# A minibinder for a tick transposon protein

The target is a transposon protein from the tick Rhipicephalus sanguineus, possibly just one domain of it. The site is mostly helical, with adjoining loops, and mixes hydrophobic and charged side chains.

Target sequence: MQNCFATTDGDAFRLFIHYRLKRGQTIKDYYDEKKRLGSLADLKECHIISGLTDGVPPDVELALAGQSFTSSSEWLAAAQRVETSLKRQTAAANVDFSTACPTKRM

Starting binder, 77 residues: KKNKKDKIKFIYLYLLRLLRKKLKLLLKAGGKSSRRRIRKVIKEIKQQSKNIKPYFKYDDDIDYELDELKKLVKKIQ

In silico complex, binder last:
Amino acid sequence: MQNCFATTDGDAFRLFIHYRLKRGQTIKDYYDEKKRLGSLADLKECHIISGLTDGVPPDVELALAGQSFTSSSEWLAAAQRVETSLKRQTAAANVDFSTACPTKRM
Amino acid sequence: KKNKKDKIKFIYLYLLRLLRKKLKLLLKAGGKSSRRRIRKVIKEIKQQSKNIKPYFKYDDDIDYELDELKKLVKKIQ
């Protein structure tokens, strides 16, 4: 049982399909980890891209729906542009997230 | 694990479910850009059905997902 963390194809695939963008996680960090899981599961690039889109918030998912990507790198660039665009739409509320977090987290 | 067909089946089930989710999202959003994206998704659904059927004949899970996709596509046309 010591090698239960030595991921098999089946285990990696389950981790991949259930991996979603976490609270506070950047799109880049999400991409790196989910792509790593997809690669461990030996998934084709197109399947990794579909899974990446599945795990992001609905607004990002909708903006990416129907777009064509030839690589996961293209997906990342598009997703980061969408993330930036959505931040501008909510900029009135989100421009000063530093002021919204003076307590440091507890 | 040792059953490559089972792993491939789960991948296709996941992809079919994602196509249905995508189509529903685009239908809910509406608009001109959604119509073109909807056509692309419908083409992809038809292509996946062609690719999948020969390998997974009479598989209850695959048949269910394909039928649900067919019903959704038929309502749009």

Every structure and effect described here comes from computer prediction, not measurement. The starting binder has no dependable modelled placement on the target. Each mutant is compared with the working design, the best so far, and all substitutions are in the binder.

## Helix 1 and its target contacts

Does the Leu18Val, Leu26Ile mutant hold the target more tightly? Both leucines lie in helix 1, with no reliable contacts to start from. Seemingly yes: predicted binding improves greatly, and both substitutions are kept. Val18 packs against target Asp54, and Ile26 against target Ala65. These β-branched side chains may fit the surface better, though their contributions cannot be separated.

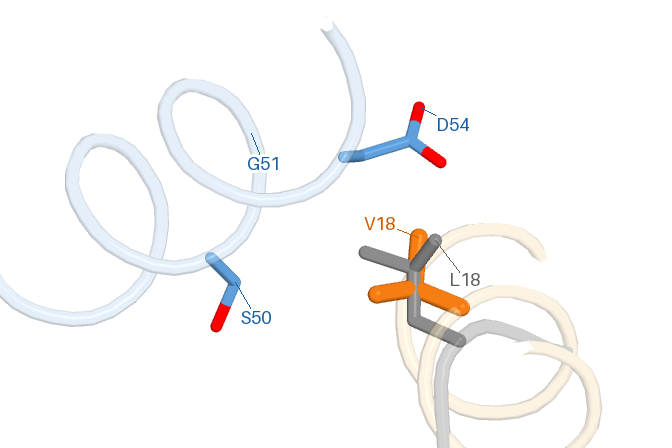
Leu18Val near target Ser50, Gly51 and Asp54, with the old side chain gray, the new one orange and target residues blue. The close-ups each come from a single predicted structure, whose polar contacts are dashed; some don't hold up in repeat predictions, and the text doesn't count them.

Is Lys22Arg harmful or helpful? This helix 1 lysine rests on target Ala65. Helpful, the prediction suggests, and Arg22 joins the working design. It packs against target Thr53 and forms a salt bridge with Glu61. Arginine keeps the positive charge while adding reach and hydrogen-bond donors, which probably suits this polar patch.

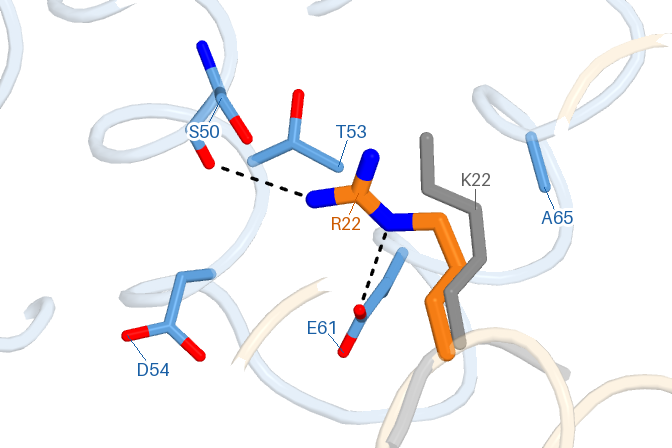
Lys22Arg with target Thr53, Asp54, Glu61 and Ala65.

Should we expect Lys4Asn with Tyr14Lys to boost binding? In helix 1, Lys4 has no lasting contact, while Tyr14 packs against target Phe13, Ile17 and Gly51 and hydrogen-bonds to Asp54. No, expect a steep decline, so neither is kept. The mutant cannot be placed reliably. Trading a ring for a charge on a hydrophobic patch is the likelier cause.

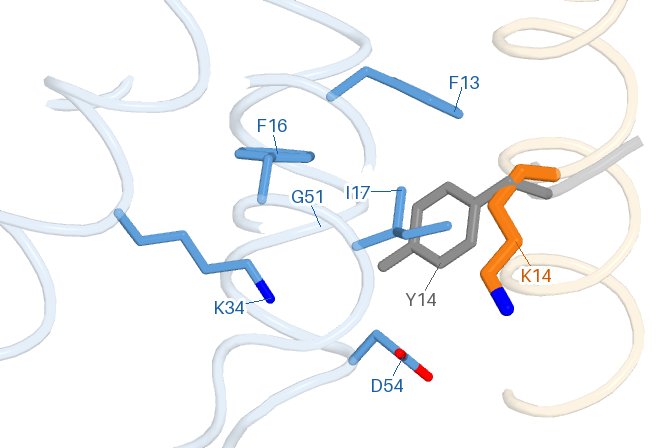
Tyr14Lys with target Phe13, Phe16, Ile17, Gly51 and Asp54.

How does the Ile11Met, Gln48Tyr mutant compare in affinity? Ile11 in helix 1 touches target Phe13 and Leu43, and Gln48 in helix 2 has no regular partner. Its predicted affinity closely matches the working design, which stays. Met11 retains those contacts, and both new residues reach target His47. Extra contact evidently need not bring a gain.

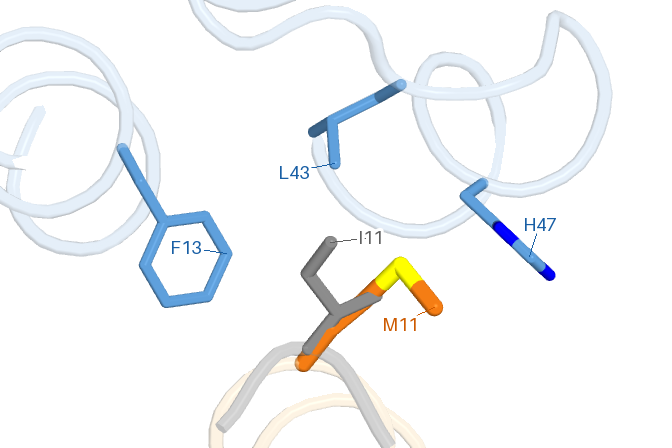
Ile11Met with target Phe13, Leu43 and His47.

## The loop and its flanking helices

Does the Ser33Ile mutant grip more tightly? Ser33 sits in the loop between helices 1 and 2, without a consistent target contact. Seemingly yes: predicted binding improves, and Ile33 is carried forward. It packs against target Gly66, where the lack of a side chain may let a hydrophobic group settle close. Binder Lys21 also gains a salt bridge to target Glu61, while binder Arg22 and Arg37 lose contact with target Thr53 and Leu62, respectively.

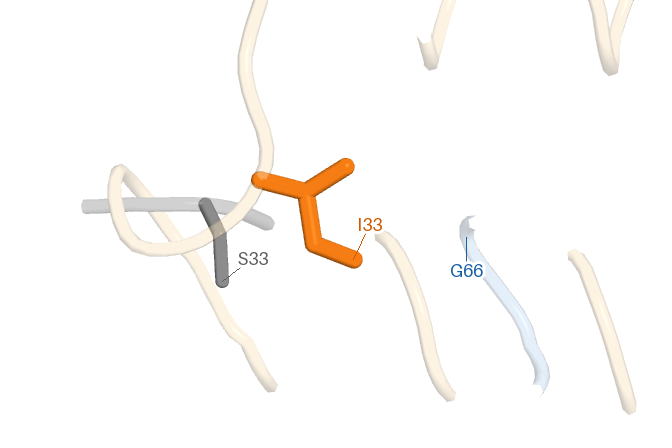
Ser33Ile beside target Gly66.

Is Arg22Glu with Arg37His harmful or helpful? Arg22 now rests on target Ala65 and hydrogen-bonds to the backbone of Ala65 and Gln67. Arg37, in helix 2, only grazes target Gly66 and Gln67. Very harmful, by prediction, and both arginines stay. No trustworthy binding arrangement emerges. Glutamate cannot donate arginine's hydrogen bonds and may be repelled by target Glu61, although His37 could share the blame.

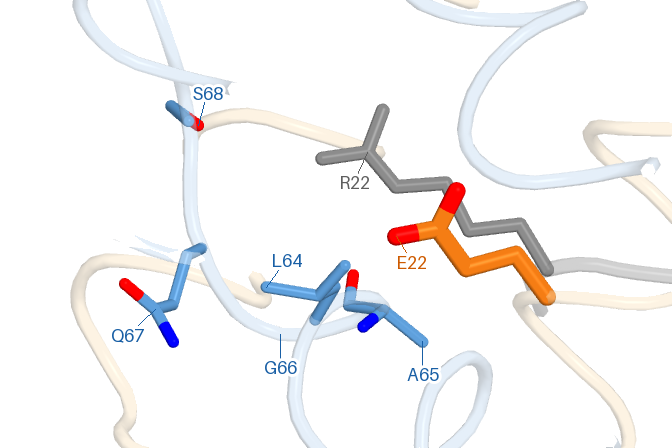
Arg22Glu, overlaid on the earlier design's pose, with target Ala65, Gly66 and Gln67.

Should we expect a boost from Leu25Asp with Ala29Asn? In helix 1, Leu25 lies against target Glu61, Leu62 and Ala65, and Ala29 brushes Leu62. No, predicted binding falls sharply, and the pair is dropped. The mutant has no dependable placement. Aspartate plausibly hurts by replacing hydrophobic packing with a negative charge beside target Glu61, but it is not tested alone.

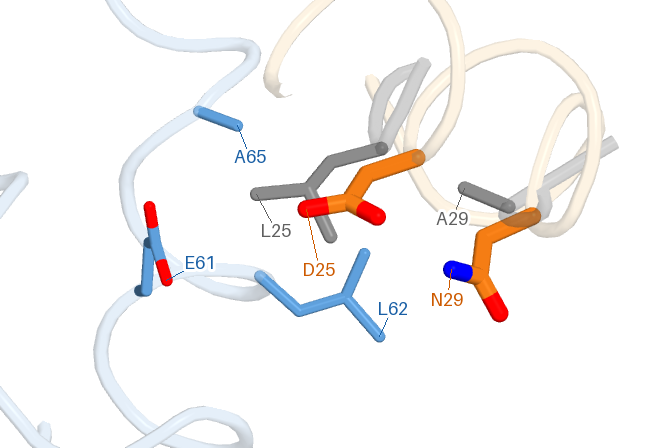
Leu25Asp and Ala29Asn, overlaid on the earlier design's pose, with target Glu61, Leu62 and Ala65.

Where does the Tyr14Ala, Leu25Ser mutant stand? Tyr14 now packs against target Phe13, Ile17 and Asp54, hydrogen-bonding to the last, and Leu25 covers target Glu61, Leu62 and Ala65. Its predicted affinity falls far short, so it is discarded. Its position on the target becomes uncertain, probably because two substantial side chains shrink at once.

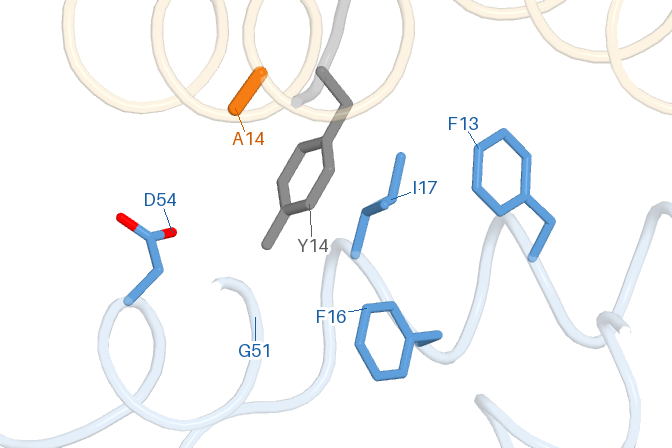
Tyr14Ala with target Phe13, Ile17 and Asp54.

Does the Arg37Lys mutant hold on more tightly? Arg37 only skims target Gly66 and Gln67. Seemingly not; its modelled grip stays similar, and Arg37 remains. Lys37 just brushes target Gly66. Such a marginal position appears to accept either positive side chain.

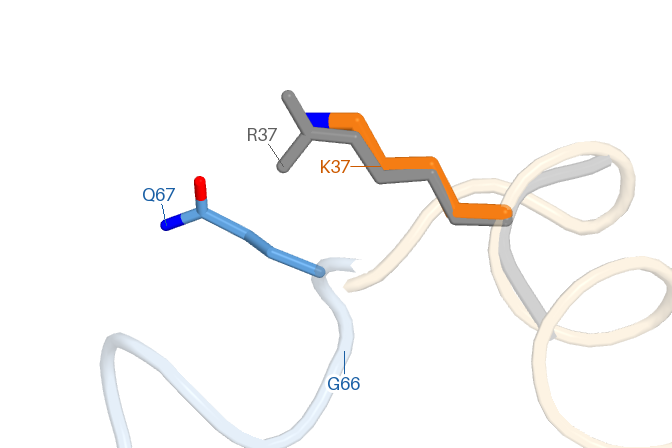
Arg37Lys near target Gly66 and Gln67.

## Packing along helix 1

Is Tyr14Leu with Leu15Ile harmful or helpful? Tyr14 contacts target Phe13, Ile17 and Asp54, and its neighbour Leu15 leans on target His47. Severely harmful, the model indicates, and neither is adopted. No reliable complex is predicted. Leucine is hydrophobic but lacks a broad, flat ring, which position 14 may need. Branching at Ile15 could also contribute.

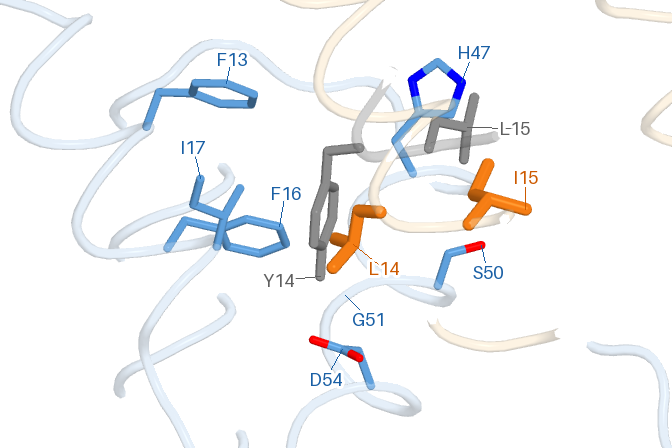
Tyr14Leu and Leu15Ile with target Phe13, Ile17, His47 and Asp54.

Should we expect Leu25Phe with Arg37Val to strengthen binding? Leu25 spans target Glu61, Leu62 and Ala65, while Arg37 lightly touches target Gly66 and Gln67. No, expect a large decline, leaving the working design unchanged. Val37 packs against target Gly66, and Phe25 keeps Glu61 and Leu62 but loses Ala65. The rigid ring may fit poorly, though these modest contact changes do not explain so large a drop.

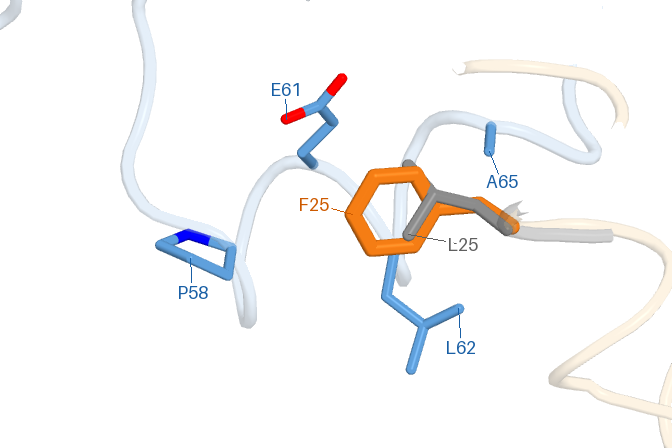
Leu25Phe with target Pro58, Glu61, Leu62 and Ala65.

How does Leu19Met compare with the working design? Leu19, in helix 1, makes only glancing contact with target Ser50. Predicted affinity is about equal, and Leu19 stays. Met19 has no persistent contact, although binder Phe10 gains packing against target Arg14. Position 19 probably lies too far toward the edge to matter much.

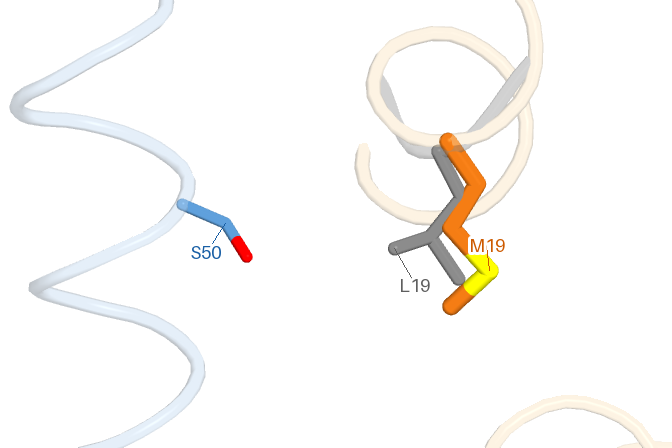
Leu19Met near target Ser50.

Does the Ile11Phe, Tyr14Trp mutant hold the target more tightly? Ile11 now touches only target Phe13, while Tyr14 packs against Phe13, Ile17 and Asp54 and hydrogen-bonds to Asp54. Seemingly yes: predicted binding improves, and both enter the working design. Phe11 reaches target Phe13, Leu43 and His47. Trp14 covers target Phe13, Phe16, Ile17 and Gly51, without the Asp54 hydrogen bond, and binder Phe10 gains target Arg14. Broader aromatic packing likely helps, but neither substitution can be credited alone.

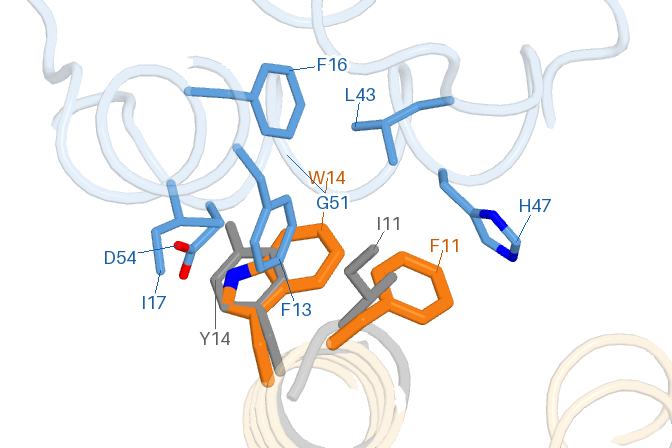
Ile11Phe and Tyr14Trp with target Phe13, Phe16, Ile17, Leu43 and His47.

## Charged positions and their neighbours on helix 1

Is Lys7Gln with Lys24Arg harmful or helpful? In helix 1, Lys7 grazes target Asp9 and Gly10, and Lys24 has no stable partner. Neither, apparently: predicted binding is similar, and both lysines remain. Gln7 makes the same faint contacts and Arg24 gains none, suggesting that both positions are peripheral.

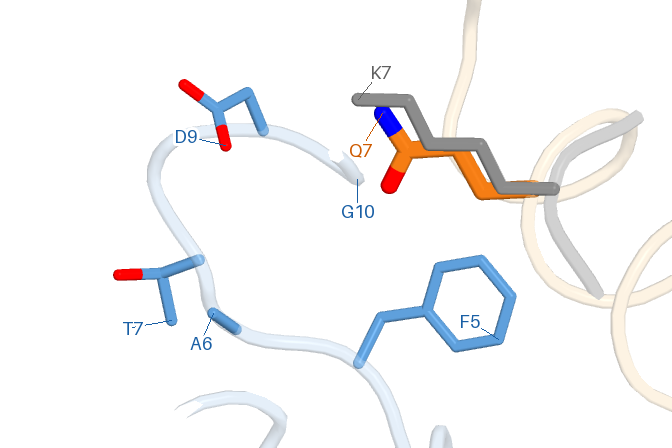
Lys7Gln near target Asp9 and Gly10.

Should we expect Arg22Tyr to boost binding? Arg22 rests on target Ala65 and hydrogen-bonds to the backbone of Ala65 and Gln67. No, a large decline is predicted, and Arg22 stays. Tyr22 packs against target Glu61 and Ala65 and hydrogen-bonds to the Gly66 backbone, but the binder shifts. Binder Leu25, Ala29 and Arg37 gain contacts with target Pro58, Leu62 and Ala63, respectively, while binder Val18, Lys21 and Leu25 lose packing against target Ser50, Glu61 and Ala65. A stiff, neutral ring seems a poor replacement for arginine's flexible, charged donor group.

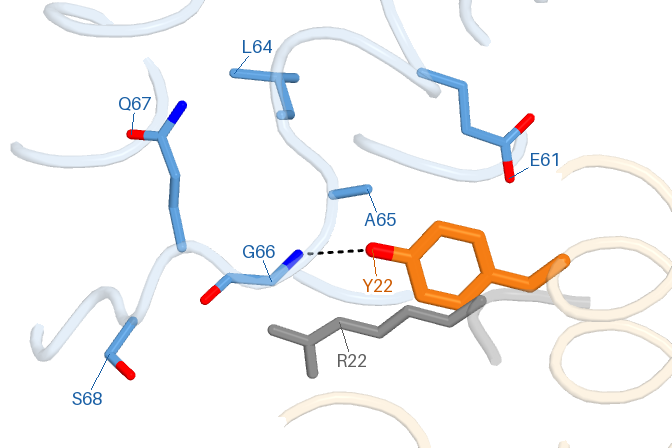
Arg22Tyr with target Glu61, Ala65, Gly66 and Gln67.

How does the Lys7Ala, Leu25Arg mutant compare in affinity? Lys7 skims target Asp9 and Gly10, and Leu25 sits against target Glu61, Leu62 and Ala65. It falls short in the prediction and is not kept. Ala7 makes no steady contact, while Arg25 packs against target Pro58 and, like Arg22, forms a salt bridge with target Glu61. The binder shifts, and its Leu15, Val18 and Lys21 lose packing against target His47, Ser50 and Glu61, respectively. The new contacts probably fail to repay the lost hydrophobic fit.

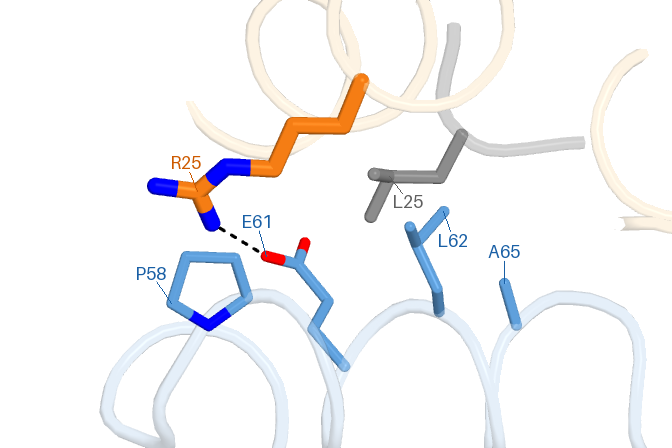
Leu25Arg with target Pro58, Glu61, Leu62 and Ala65.

## The whole interface

The best design carries Ile11Phe, Tyr14Trp, Leu18Val, Lys22Arg, Leu26Ile and Ser33Ile. It is predicted to bind far better than the start, with a confidently modelled interface.

Final sequence: KKNKKDKIKFFYLWLLRVLRKRLKLILKAGGKISRRRIRKVIKEIKQQSKNIKPYFKYDDDIDYELDELKKLVKKIQ

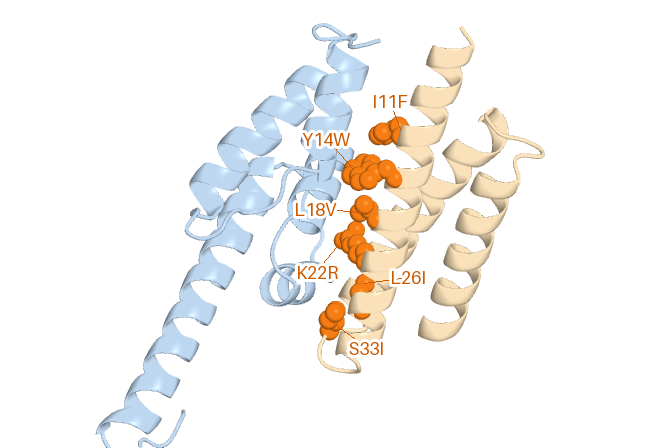
The final complex, with the target pale blue, the binder pale orange and side chains that differ from the start as orange spheres.

The predictions favor a binder whose first helix carries most of the interface. Aromatics at binder positions 10, 11 and 14 cover the patch around target Phe13 and Ile17, with Leu15 on target His47 and a compact Val18 against target Ser50 and Asp54. Binder Lys21 supplies a positive charge for target Asp54 and Glu61, and Arg22 donates hydrogen bonds to the target backbone at Ala65 and Gln67.

Aliphatic side chains at binder positions 25, 26 and 33 suit the stretch from target Leu62 to Gly66. Helix 2 adds support, with Val41 on target Gly66 and Lys40 and Glu44 at target Ser68, though these positions are untested. Binder positions 7, 19, 24, 37 and 48 tolerate at least one alternative.

The predictions argue against a non-aromatic residue at 14, glutamate or tyrosine at 22, and small polar, charged or aromatic replacements for Leu25. Of these warnings, only tyrosine at 22 rests on a single substitution; the others are inferred from paired ones.